Q: The target is a peptidase inhibitor family I36 protein from Agromyces: MQVRINQVLSEFPGGIQTAANEVSWGNGDVVLTIADPNSPSALSIGGCATGAHCVFSASNLTGSMMTFNSCATQSVAPLGAAVRSIANARSSVAVRAYNDLGALGSVTANSWANTSWATTKVGC

The starting nanobody, numbered sequentially, is: QVQLQESGGGLVQAGGSLRLSCAASGQFFSDARLGWFRQAPGKEREFVALIYWSSGSTYYADSVQGRFTISRDNAETTVYLQMNSLKPEDTAVYYCAAIQRPSPDSGRLRIYWGQGTQVTVSS

Structure prediction before any mutation:
Amino acid sequence: MQVRINQVLSEFPGGIQTAANEVSWGNGDVVLTIADPNSPSALSIGGCATGAHCVFSASNLTGSMMTFNSCATQSVAPLGAAVRSIANARSSVAVRAYNDLGALGSVTANSWANTSWATTKVGC
Amino acid sequence: QVQLQESGGGLVQAGGSLRLSCAASGQFFSDARLGWFRQAPGKEREFVALIYWSSGSTYYADSVQGRFTISRDNAETTVYLQMNSLKPEDTAVYYCAAIQRPSPDSGRLRIYWGQGTQVTVSS
């Protein structure tokens, strides 16, 4: 676990380790939560915080998670894996997924989806 | 809503020991983590140690594992960092931090910082 955290902090500057398996950028604006089989918090479907949108490294809102509190279009690269599901815990705006070429699709407010899109960024 | 006040910093010779204290007040939620970060001149602030408030579980940076011990006083909301076998590379401003998510209505992780206390380790 700590080896993975240290790699993330080195590759993506400005991060603060906020838990054994967690890194925050921008004082909680973006949060990476690495999947930890010994952590009880890793197993909640809808572990995406209310008012945010999240991307997951596995289907059905499982695996490692990134939480995005602002609607700015931001990279999912710190996830370290392909995005396999997306949760939109926002009340009124769609979340859009992008690759380097353009928009791939969206997830409506208060919903989630499994995806095979080659997502590199998300925003709303 | 959270206030943090560090104390116990100072000048110490290499191989020596120092104990930092952090008095914390305010409202704490079930996922609260309290701990220590440090920032050397020209470097980014780095993790040192965390304690989970509800479980008491502790986590350390690799660079301090086995030398530093984080603890808490259950009667007071106070977190301690016992620093042993100090090295010149431990020289930094040490910050107490509280990290928590407020209720589900907020949704956002927040980091609360103390003012910092200087630790200087001379060779």

A: None of these binders has been made or assayed, so all structures and outcomes are predictions.

Q: The first trial combines Y59->F, I99->Y and R108->K. Binder Y59 rests on target A20, and I99 on target T18. R108 hydrogen-bonds to the target backbone at G26 and N27 and lies against G28, D29 and N69. What happens?

A: The modelled interface deteriorates sharply, with no reliable pose. Tyrosine may crowd target T18, or lysine may miss arginine's hydrogen bonds, but neither effect is isolated.

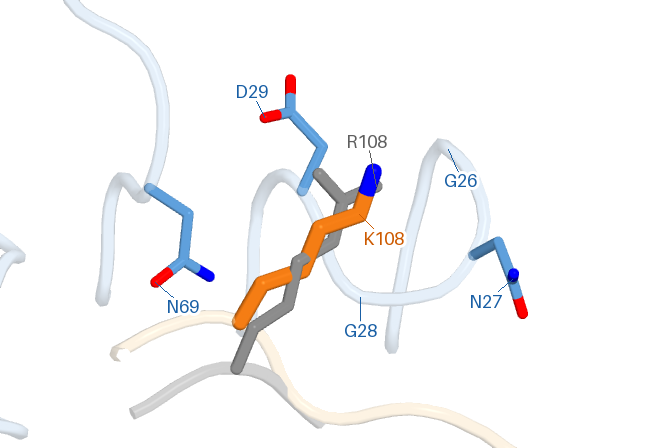
R108->K near target G26, N27, G28, D29 and N69, with the old side chain gray, the new orange and the target blue. Each close-up shows one of several predicted models, with close polar atoms joined by dashes; the description keeps to bonds found in a majority of the models.

Q: What about L109->G alone? This CDR3 leucine sits against target T18 and V31.

A: Predicted binding is greatly reduced, and no convincing complex forms. Glycine removes a hydrophobic contact and may also loosen the loop.

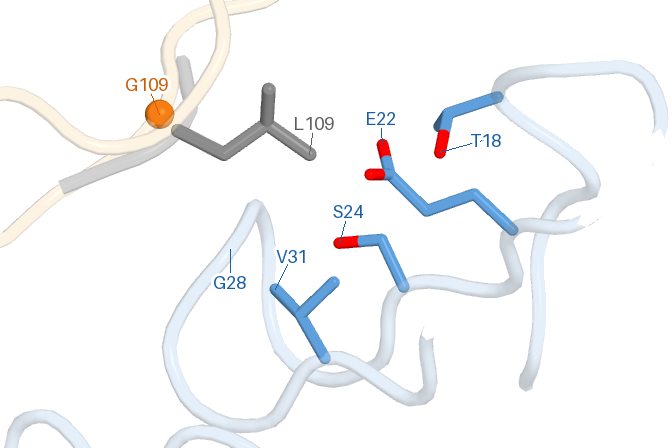
L109->G beside target T18, E22, S24, G28 and V31.

Q: Next come Y59->F, S103->G and S106->N. Y59 touches target A20, S103 has no stable partner, and S106 grazes target T50.

A: The modelled interface improves, making this the parent. F59 covers target A19 and A20, while G103 stays unengaged. N106 hydrogen-bonds to target G47's backbone, rests on A49 and pairs backbone to backbone with T50. Asparagine's longer reach plausibly helps, though any of the three could contribute.

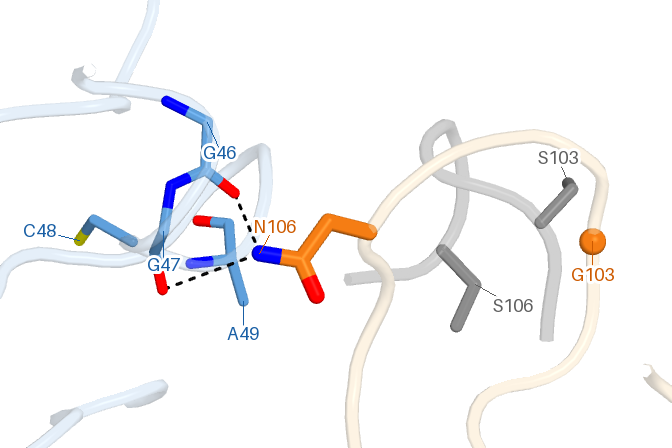
S106->N and S103->G near target G46 to A49, with the old binder laid onto the new pose.

Q: And R110->F, where the arginine only brushes target N27?

A: Predicted binding is improved, and F110 is kept. It too only brushes N27, but binder N106 gains backbone hydrogen bonding to target T50. The ring may help indirectly by settling CDR3.

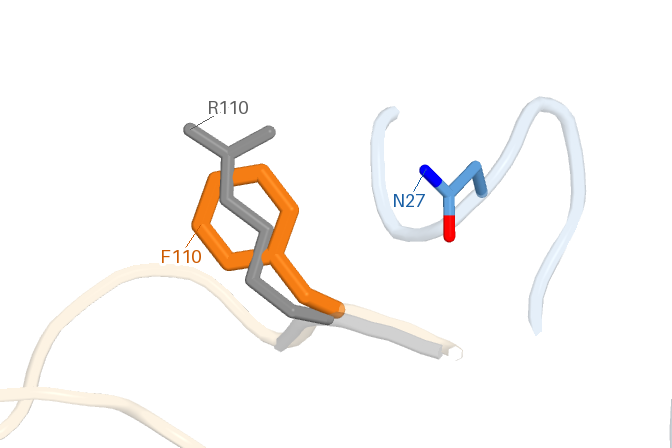
R110->F beside target N27.

Q: F29->S changes a CDR1 residue with no lasting target contact. Does it matter?

A: The modelled interface improves, so S29 joins the parent. Serine makes no lasting contact either, leaving the gain unexplained.

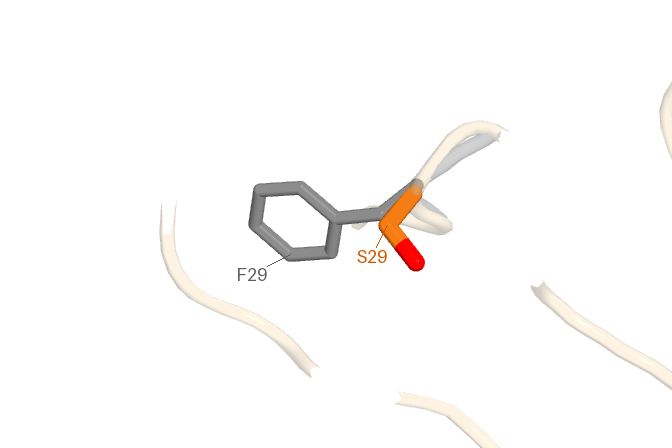
F29->S, with no target residue close enough to draw.

Q: What does F110->R do to that light touch on target N27?

A: Predicted binding is reduced. The touch persists, and binder R108 picks up target G28, so contacts don't explain the loss. Still, the comparison favors phenylalanine in both directions, and it stays.

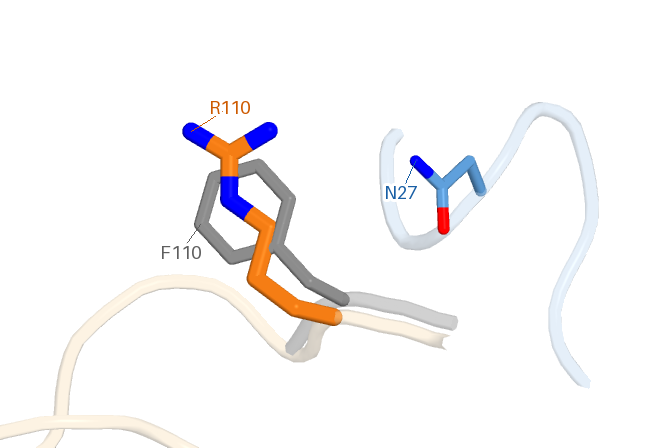
F110->R beside target N27.

Q: Consider F59->R, N106->H and I111->V. F59 covers target A19 and A20, and N106 shares a backbone hydrogen bond with target T50. I111 lies against target I16 and T18, its backbone bonding to N27.

A: The modelled interface deteriorates badly, leaving no dependable pose. Arginine may suit the alanine patch poorly, and valine may underfill isoleucine's space, but the causes cannot be separated.

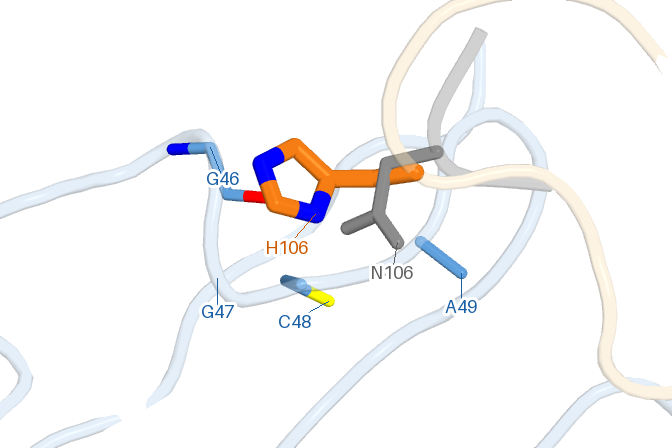
N106->H near target G46 to A49.

Q: How about Q100->W, N106->T and I111->L? Q100 has no regular partner, N106 bonds to target T50, and I111 meets target I16, T18 and N27.

A: Predicted binding is greatly reduced, and the binder's placement becomes uncertain. Tryptophan's bulk or the altered branching at 106 and 111 could distort CDR3.

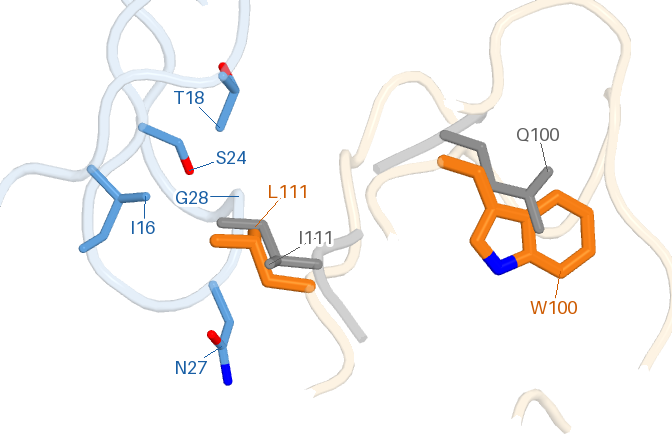
I111->L and Q100->W near target I16, T18, S24, N27 and G28.

Q: F59->Y, N106->S and F110->R restore starting residues. In the parent, these positions respectively cover target A19 and A20, bond to T50 and skim N27.

A: The modelled interface deteriorates steeply. Y59 keeps only target A20, and S106 disengages. R110 still skims target N27, and R108 adds target G28. The loss exceeds that from F110->R alone, suggesting that F59, N106 or both matter.

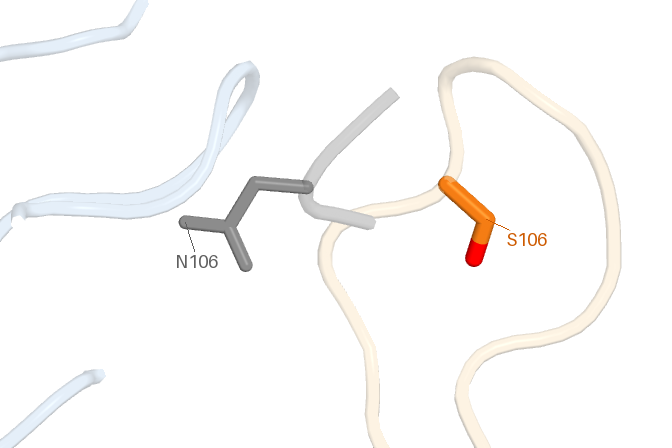
N106->S, with the old binder laid onto the new pose and no target residue close enough to draw.

Q: What of F28->L, at another CDR1 position without a stable target contact?

A: Predicted binding is essentially unchanged, and the parent stays. L28 is likewise unengaged. Binder Y52 gains contact with target A19 and F59 with target Q17, while R108 loses its bond to target G26. These shifts may cancel.

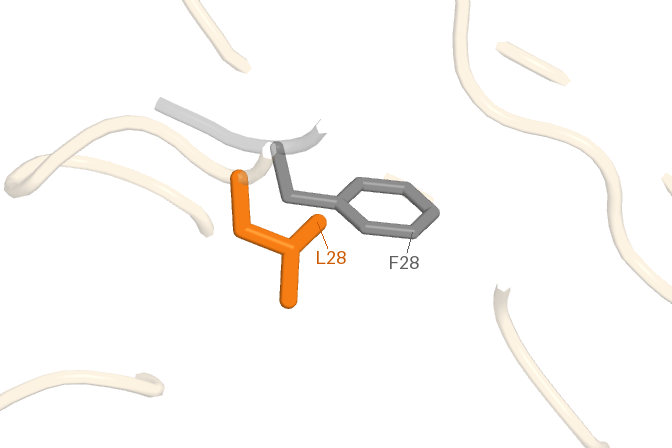
F28->L, with no target residue near enough to show.

Q: L109->I puts an isomer in place of the leucine against target T18 and V31. How does it fare?

A: Predicted binding is reduced. I109 only grazes target T18, E22, N27, G28 and V31. Branching closer to the backbone probably spoils the fit, so shape seems to matter alongside hydrophobicity.

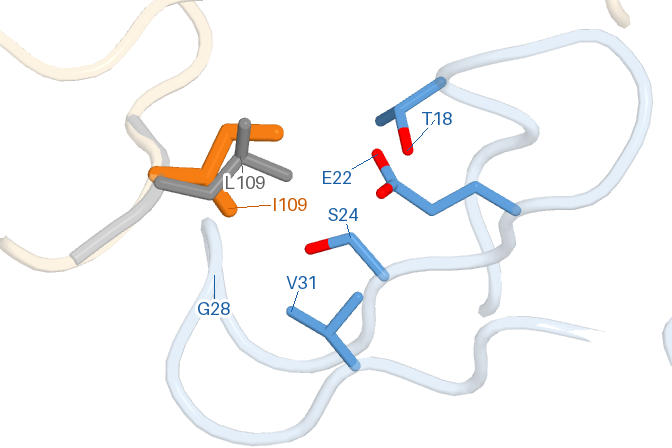
L109->I among target T18, E22, S24, G28 and V31.

Q: Now take D105->N, R108->N and F110->L. D105 has no steady partner, R108 bonds to target G26 and N27 and lies against D29 and N69, and F110 brushes target N27.

A: The modelled interface deteriorates severely. N105 grazes target T50, N108 retains only target N69, and L110 loses contact. Binder I111 also releases target I16, T18 and N27. New contacts from R33 to target A19 and D62 to target N6 don't compensate. Asparagine is probably too short to replace arginine, though the other mutations may share the blame.

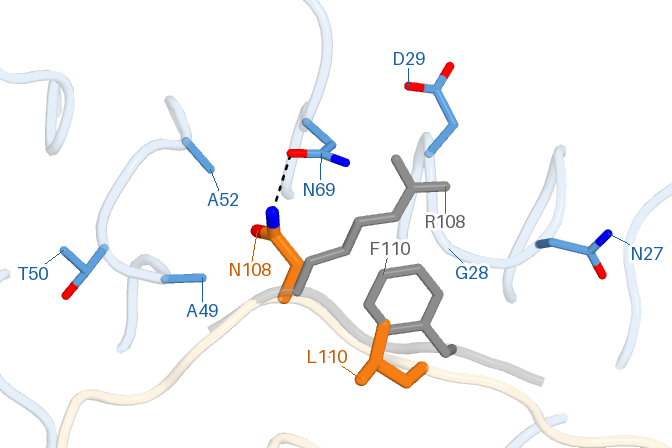
R108->N and F110->L near target N27, G28, D29, T50 and N69.

Q: What follows from F59->Y, D105->N and N106->T? F59 covers target A19 and A20, D105 is unengaged, and N106 bonds to target T50.

A: Predicted binding is much reduced. Y59 holds only target A20, N105 skims target T50, and T106 has no stable contact. This echoes the triple reversion, again suggesting that the alanine patch, the T50 bond or both are valuable.

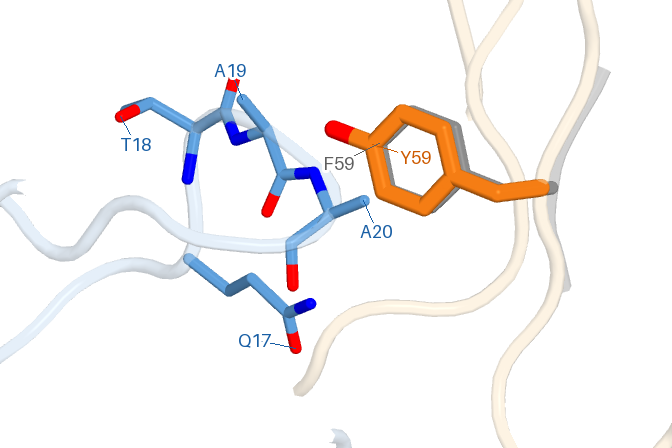
F59->Y beside target Q17, T18, A19 and A20.

Q: And I99->Q, R101->K and N106->Q? I99 rests on target T18, R101 forms a salt bridge with target E22, and N106 bonds to target T50.

A: The modelled interface deteriorates greatly, and the pose changes. Q99 meets target I45, K101 meets target N60, L61 and W112, and Q106 meets target A113. This probably reflects losing the original anchors more than finding a useful site.

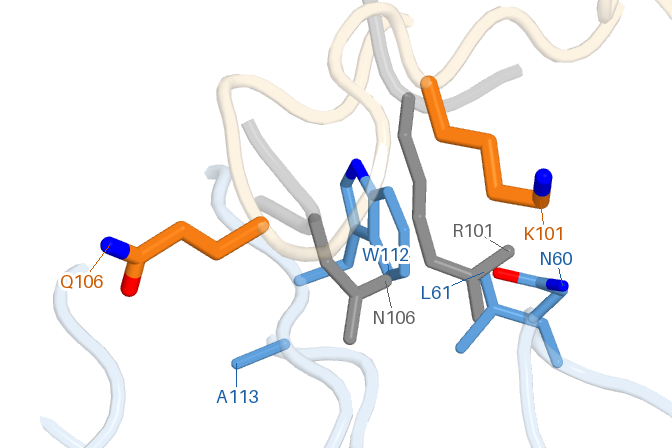
N106->Q and R101->K near target N60, L61, W112 and A113, with the old binder laid onto the new pose.

Q: Suppose the mutations are F59->G, R108->K and L109->P. F59 covers the target alanines, R108 grips target G26, N27, D29 and N69, and L109 contacts target T18 and V31.

A: Predicted binding is sharply reduced, with no credible pose. Glycine removes the ring, lysine offers fewer hydrogen bonds and proline constrains the backbone, so any could be responsible.

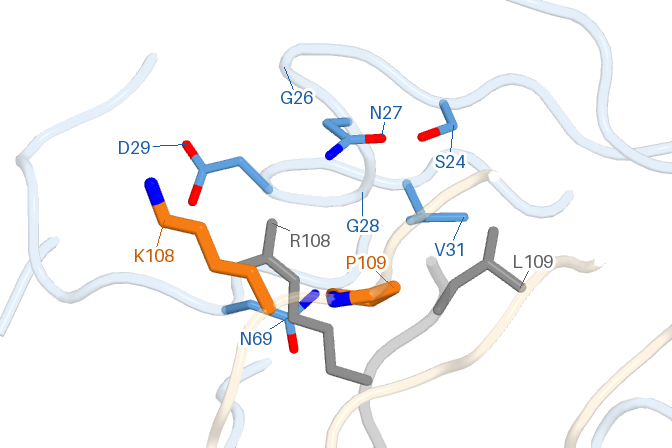
L109->P and R108->K near target G26, N27, D29, V31 and N69.

Q: What about R108->F, L109->E and F110->W? R108 bonds to target G26 and N27, L109 sits on target T18 and V31, and F110 brushes target N27.

A: The modelled interface deteriorates drastically, and no trustworthy placement emerges. Phenylalanine cannot supply arginine's side-chain hydrogen bonds, and glutamate would bring charge against target V31 and near acidic E22. Both are plausible causes, and tryptophan's role is unknown.

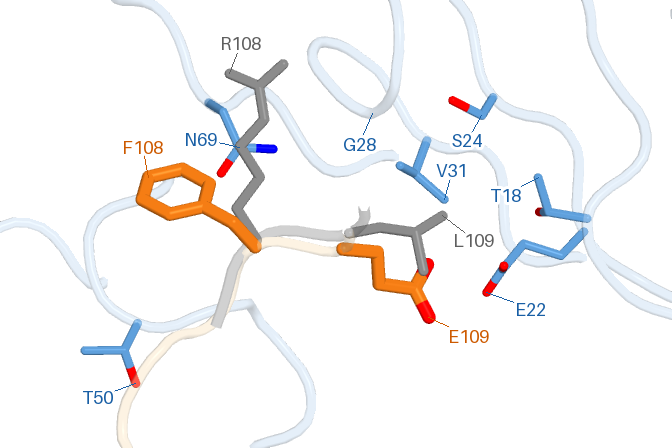
R108->F and L109->E near target T18, E22, V31 and N69, with the variant laid onto the parent's pose.

Q: Which design is best overall?

A: It carries F29->S, Y59->F, S103->G, S106->N and R110->F. Predicted binding is greatly improved over the start, with moderate confidence in the modelled interface. Its sequence is: QVQLQESGGGLVQAGGSLRLSCAASGQFSSDARLGWFRQAPGKEREFVALIYWSSGSTFYADSVQGRFTISRDNAETTVYLQMNSLKPEDTAVYYCAAIQRPGPDNGRLFIYWGQGTQVTVSS

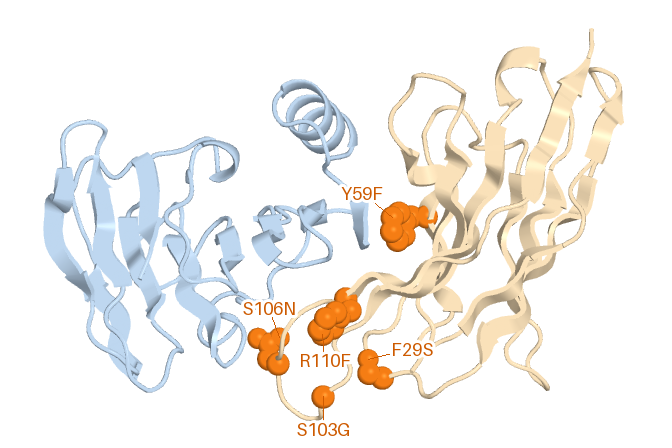
The final complex, with the target pale blue, the binder pale orange and side chains that differ from the start as orange spheres.

Q: What does this target want from a binder?

A: The predictions favor hydrophobic cover over target I16 to A20, supplied by binder F37, F47, L50, F59, I99, I111 and W113, with leucine at 109 fitting target T18 and V31. They favor arginines at binder 33 and 101 to pair with target E22, and at 108 to reach the backbone of target G26 and N27. Asparagine at binder 106 accompanies the backbone bond to target T50, while F110 and S29 seem to help indirectly.

They disfavor glycine or isoleucine at 109 and arginine at 110. Replacing R108, N106, F59 or I111 also looks risky, although that evidence comes only from combined mutations.